Antibody substitutions against a Streptomyces DUF7736 protein

The binder, an antibody Fv, covers a surface of helices and loops on a DUF7736 domain-containing protein from Streptomyces. This surface includes an exposed proline, accessible backbone groups and a largely acidic stretch near the C-terminus.

Target sequence: MADDAIKTNAEARNFPLADILSVTTGLMLTRRTPSPGGALDEIFEFMTGEKLAWWQAPRAADVCTEAFMAQHPFLAELKPPKVQKSPLGKATLALWLTAAELKHGTKLAIEPLTDWVHQDQGQELLDRVELVNLPTVKAGP

Starting design: VH: EVQLVQSGAEVKKPGSSVKVSCKASGYTFIYSAMHWVRQAPGQGLEWIGEIDSYYDGTKYNQKFKDRATLTVDKSTSTAYMELSSLRSEDTAVYYCARAKFTKSIKISDVWGQGTLVTVSS VL: DIQMTQSPSSVSASVGDRVTITCKASQSISNYLAWYQQKPGKSPKLLIYKSSNLQSGVPSRFSDSGSGTDFTLTISSLQPEDFATYFCQQTKSTPYTFGGGTKVEIK

The predicted pose of the binder on its target:
């Protein structure tokens, strides 16, 4: 039989639910070091098997969100409340997150992607350069 | 199933504004871009602009830069295109079209049904 | 703005014919070209993206060729459901302009 072992191999790893929800919702829910070099970069490196450039993160997040929801279908039902930028809004999100953790646990076992497609970082940047305001110096005006 | 459902047809007077909605379902809205394209009756297609829901970035055709505003509401997975200072030549069918990050943010692979905006006095 | 010149503006053909539609860019767009089909009263449908990449579910009788400035969409054997207007679009730089369209009519 053709035994092209897919590099899905089995090394599931536990991640905080807060970190997984940061990917699936696009909100900064993680309690760990923020990116760059933080929780999301760690998750993307584990899931893809490679260290990604920051402009590759949207593609990785899209792929990972689909994989996380396939592995843990309840994630598709977890929709954060709409909140304002305020201390009250942050508290509301924190309570929502805590409720999700009480119901589903604080950690999920996640298996890496089986179908991640490598793209050259330079080429992927070029494919995006006309669509977004790329931060040239990470300076916020 | 991926769907883009647009708001209904509108009749507007010159000088007013219109806001067209585009509700998305069947995919992860925040990991995509939404393009807006119009087609005057019997005419070709004209790109208006795009909005990237991940970085909240917009790009506009310079022809529309001062009159068009693209926004999204992530909580309802809905994109909006507002066009102000309407003229009769703005009479067209307005389409939203999704670009998913996994394919290319520049490529419109799923289109809404279109919204006819008629501008007449 | 990159201008896309599409020809012919219309073609009348029979079922089974090979139909060729051309699209010329005013400057190099490398392979950043998409082809769309639009039937009367319907929204456009993606056929081909980044030149030579066939969208899922699109019949293999559709193909394209070219790079740089000159591109060709070919329908190798025209079917009744291919009666439509076809548009090219450059996706190299904003605004992402479309060709003027080619109406394919079944004689």

All structures and outcomes here come from computational prediction, not from measurement. Binder residues carry H: for the heavy chain or L: for the light chain, and target residues have no prefix. Numbering runs sequentially along each chain and follows no antibody scheme. Each round makes one substitution in the working design, the best so far, and is judged against it.

1. H:Y55 in CDR-H2 rests against W54 and P58. What does H:Y55L do? The modelled interaction gets much weaker, and the tyrosine stays. No reliable binding arrangement emerges for the variant. Leucine is hydrophobic but shorter, and probably cannot replace a flat ring against tryptophan and proline.

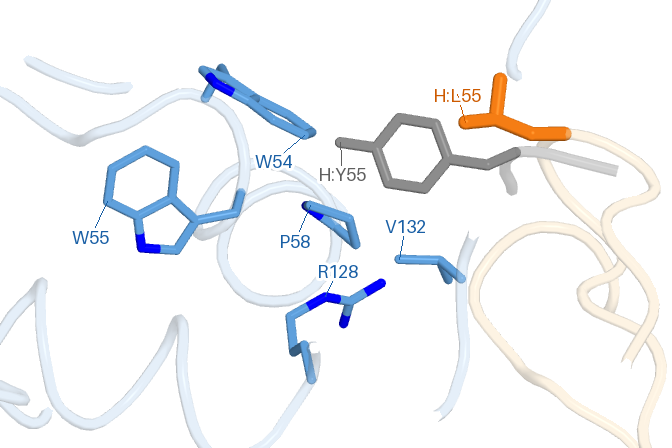
H:Y55L is laid onto the earlier pose near W54, P58 and R128, with the old side chain gray, the new one orange and target residues blue. Throughout, dashed lines are the polar contacts of just the one model drawn; the text counts only contacts that most of the models share.

2. The neighboring H:Y54 also lies against P58. How does H:Y54L fare? It scores far below the working design and is discarded. The complex cannot be placed with confidence. Aromatic faces stack well on proline rings, an interaction that leucine presumably gives up.

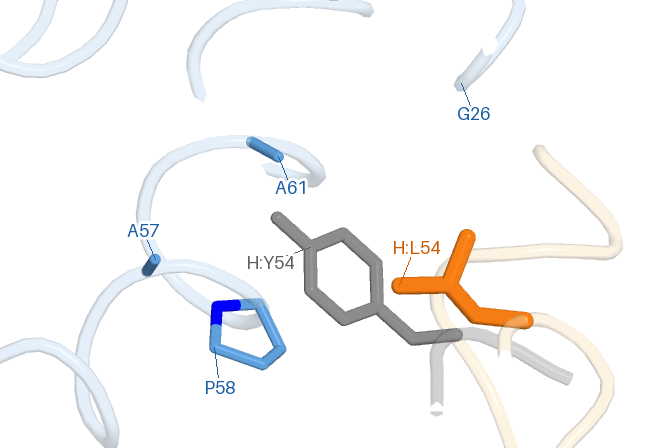
H:Y54L is overlaid on the earlier pose beside A57, P58 and A61.

3. H:Y31 in CDR-H1 hydrogen-bonds to the V23 backbone and touches A61 and D62. What follows from H:Y31N? Predicted affinity decreases sharply, so tyrosine is retained. The new contacts are uncertain. Asparagine can form hydrogen bonds, but is likely too short to reach that backbone while covering the adjacent helix.

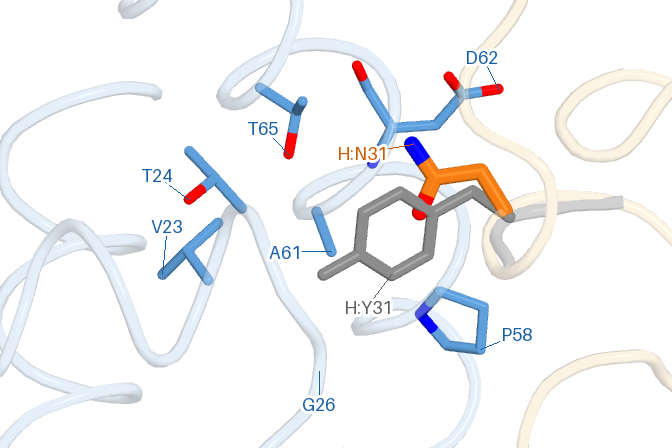
H:Y31N is shown on the earlier pose with V23, A61 and D62.

4. L:Y96 in CDR-L3 only grazes E130. What is the effect of L:Y96R? The modelled interaction gets stronger, and the substitution enters the working design. Arginine forms a salt bridge with E130, and this charge pairing probably explains the gain. The L:T94 backbone also gains a hydrogen bond to E130. Elsewhere, H:K106 moves its hydrogen bond from the backbone of D127 to that of L126, and H:Y55 leaves W54.

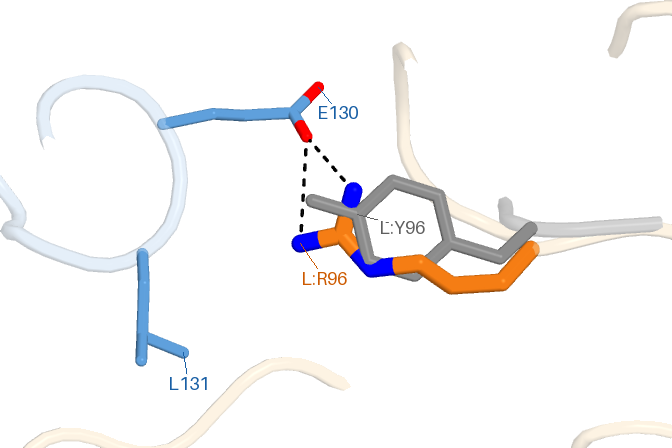
L:Y96R is shown beside E130 and L131.

5. H:Y55 now sits against P58 and V132. How does H:Y55W compare? It is computed to be highly unfavorable and is dropped. The binder shifts, with tryptophan meeting the target's W54, W55 and R128. H:I30 slides from T25 to G26, while H:T28 loses T65 and H:T102 loses D62. Aromatic character alone seems insufficient, perhaps because the larger ring fits only by displacing the rest of the interface.

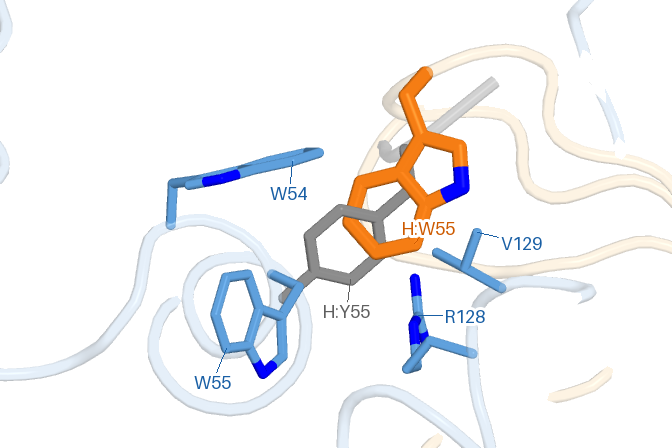
H:Y55W is shown near W54, W55 and R128, with the old binder laid onto the new pose.

6. L:Y32 in CDR-L1 hydrogen-bonds to Q123 and D127. What happens with L:Y32L? The change is predicted to be severely damaging and is not adopted. No dependable model of the complex results. Leucine's side chain cannot form either hydrogen bond, which is a likely cause.

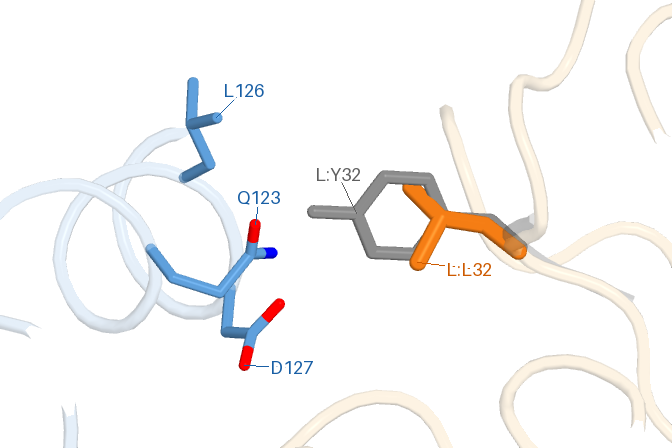
L:Y32L is placed on the earlier pose near Q123, L126 and D127.

7. H:F101 in CDR-H3 presses against P58. Where does H:F101I rank? It scores far below the working design, which keeps phenylalanine. How the variant would sit on the target is unclear. Branched isoleucine probably covers the proline less well than a broad ring does.

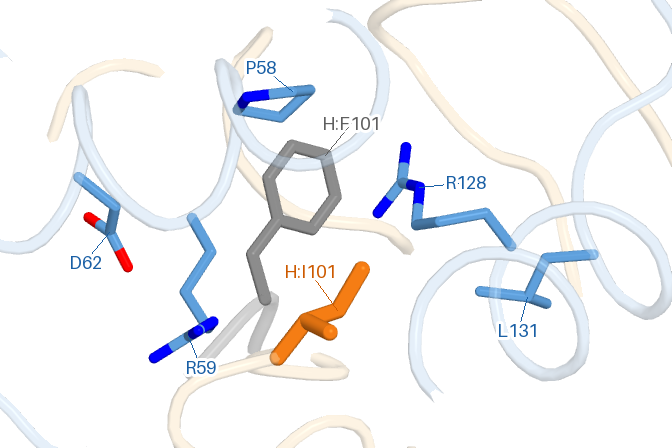
H:F101I is shown with P58, R59, D62 and R128.

8. H:T102, also in CDR-H3, touches D62. What does H:T102H bring? Predicted affinity decreases greatly, and threonine remains. The prediction yields no trustworthy contacts, though histidine may simply be too bulky this close to the helix.

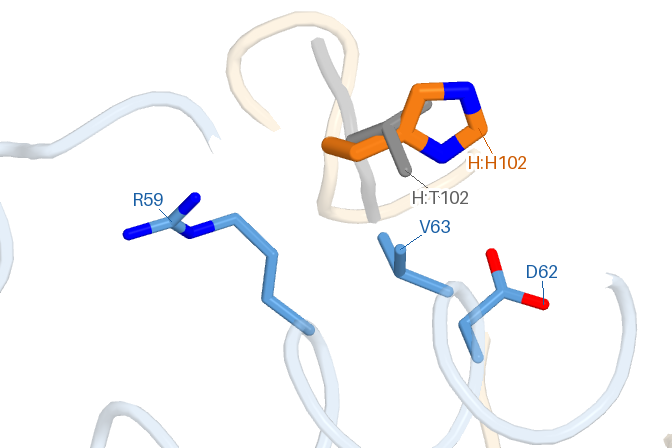
H:T102H is shown next to R59, D62 and V63.

9. H:Y54 lies against P58. What comes of H:Y54T? The modelled interaction gets far weaker, leaving the working design unchanged. The variant has no well-defined placement. With both leucine and threonine faring badly, the reach and flat face of tyrosine appear to matter.

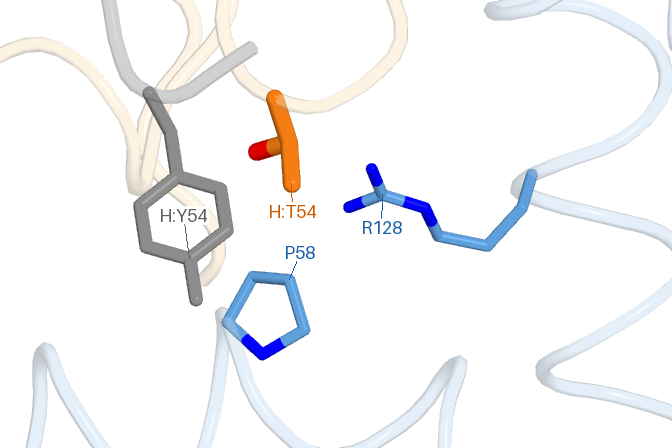
H:Y54T is shown with P58 and R128.

10. L:K92 in CDR-L3 makes only marginal contact with E130. How does L:K92A turn out? It is predicted to be advantageous and is carried forward. Alanine nestles against L131, and their backbones share a hydrogen bond. As the binder repositions, H:K106 gains contact with R128 and a hydrogen bond to the V129 backbone, L:Y32 settles against D127, and H:I105 loses R128. Removing a long, little-used side chain plausibly lets the loop approach more closely, outweighing any attraction between lysine and this acidic region.

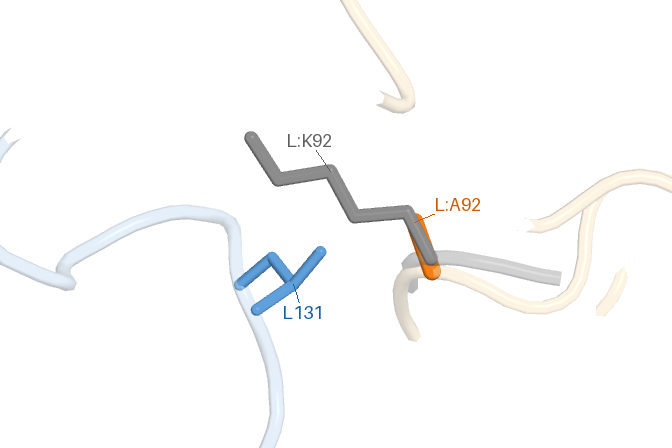
L:K92A is shown beside L131.

11. H:I30 in CDR-H1 leans on T25. What results from H:I30H? Predicted affinity increases, and histidine joins the working design. It keeps the T25 contact and adds hydrogen bonds to the backbone of T24 and T25, while H:F101 gains contact with R128. A polar ring probably suits this helix end, where backbone groups are available that isoleucine's side chain cannot engage.

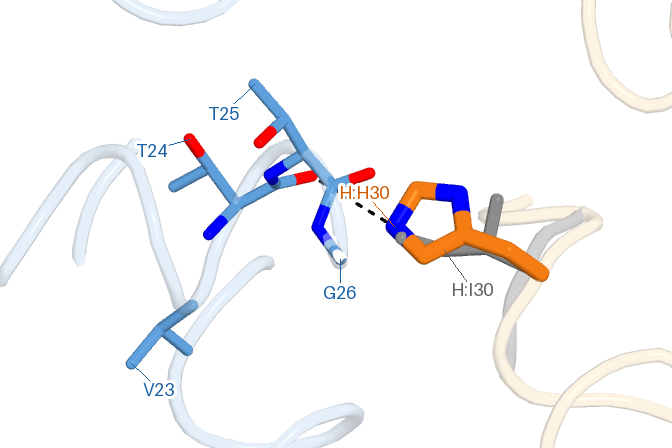
H:I30H is shown with V23, T24, T25 and G26.

12. L:Y32 now hydrogen-bonds to Q123, D127 and the backbone of L126 and D127, and lies against D127 and L131. What does L:Y32N do? It is computed to be strongly unfavorable and is set aside. Asparagine makes no consistent target contact, and the binder shifts, losing the salt bridge from H:D73 to K82 and the contact of H:K106 with R128. Together with round 6, this suggests that the site needs both tyrosine's long ring and its polar tip.

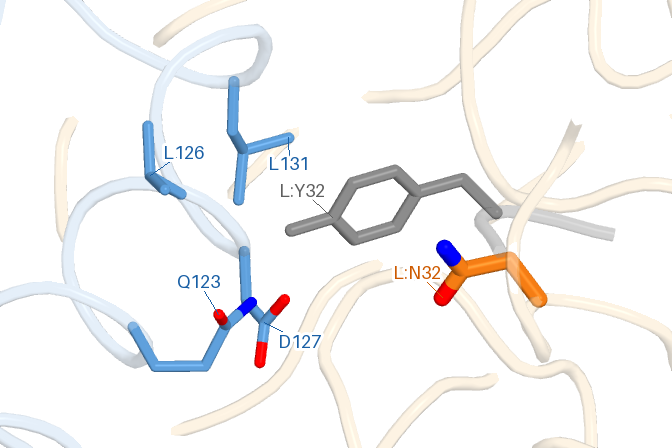
L:Y32N is shown near Q123, L126, D127 and L131.

13. L:R96 forms a salt bridge with E130. How does L:R96L compare? The variant scores far below the working design, so arginine stays. Its binding geometry is unresolved, but leucine would presumably leave the carboxylate facing a nonpolar group.

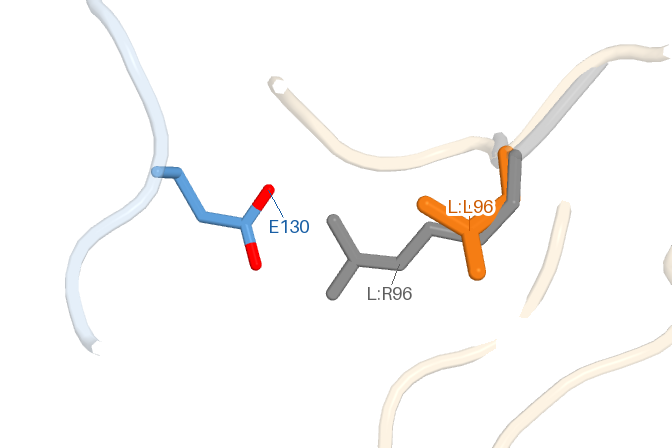
L:R96L is overlaid on the earlier pose beside E130.

14. With L:R96 still paired to E130, what is the effect of L:R96Q? It is predicted to be very damaging and is not kept. No convincing arrangement of the complex appears. Glutamine is polar but neutral and shorter. Since tyrosine, leucine and glutamine all trail arginine, positive charge with enough reach is the likely requirement.

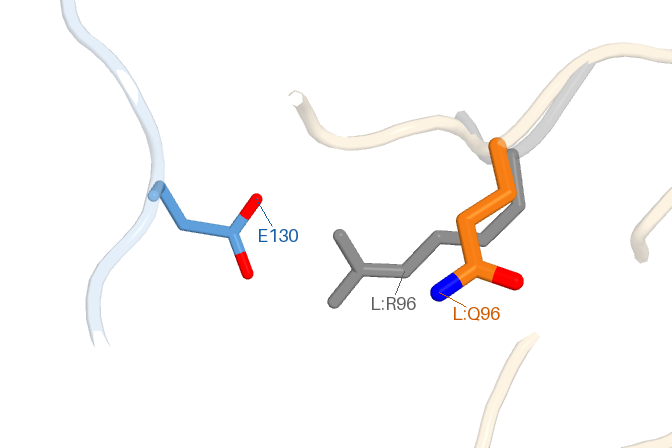
L:R96Q is laid onto the earlier pose next to E130.

15. H:D52 in CDR-H2 forms a salt bridge with R128 in the starting design, but has no persistent target contact by now. What follows from H:D52K? The modelled interaction gets much weaker, and aspartate is retained. The variant cannot be positioned reliably, and the current contacts do not explain the loss. Lysine might repel the nearby R128 or disturb its own loop.

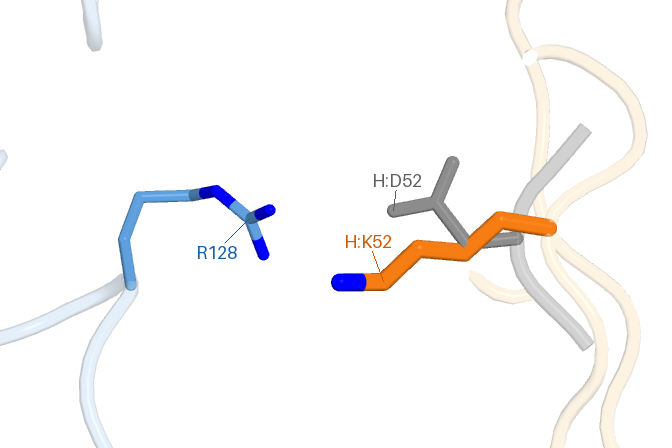
H:D52K is shown on the earlier pose near R128.

The best design overall combines L:Y96R, L:K92A and H:I30H. It scores far above the starting design, and its interface is predicted with confidence.

Final design: VH: EVQLVQSGAEVKKPGSSVKVSCKASGYTFHYSAMHWVRQAPGQGLEWIGEIDSYYDGTKYNQKFKDRATLTVDKSTSTAYMELSSLRSEDTAVYYCARAKFTKSIKISDVWGQGTLVTVSS VL: DIQMTQSPSSVSASVGDRVTITCKASQSISNYLAWYQQKPGKSPKLLIYKSSNLQSGVPSRFSDSGSGTDFTLTISSLQPEDFATYFCQQTASTPRTFGGGTKVEIK

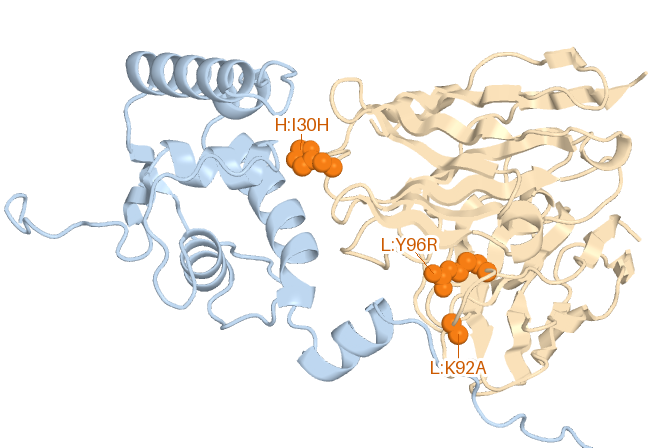
The whole final complex is shown with the target pale blue, the binder pale orange and the side chains that differ from the start as orange spheres.

Around P58, the predictions favor aromatic rings of a particular size: tyrosine at H:54 and H:55, and phenylalanine at H:101. Beside them, H:Y31 and H:H30 supply rings that can hydrogen-bond to the target backbone from V23 to T25. Along the C-terminal stretch, they favor tyrosine at L:32 for Q123 and D127, arginine at L:96 for E130, and a small residue at L:92, where the backbone meets L131. Modelled salt bridges also join H:K59 to E130, H:K100 to D62, L:K50 to D127 and H:D73 to K82, though no round substitutes these residues.

The predictions argue against exchanging the rings at H:31, H:54, H:55, H:101 and L:32 for smaller aliphatic or polar side chains. They also disfavor tryptophan at H:55, histidine at H:102, a neutral residue at L:96 and charge reversal at H:52.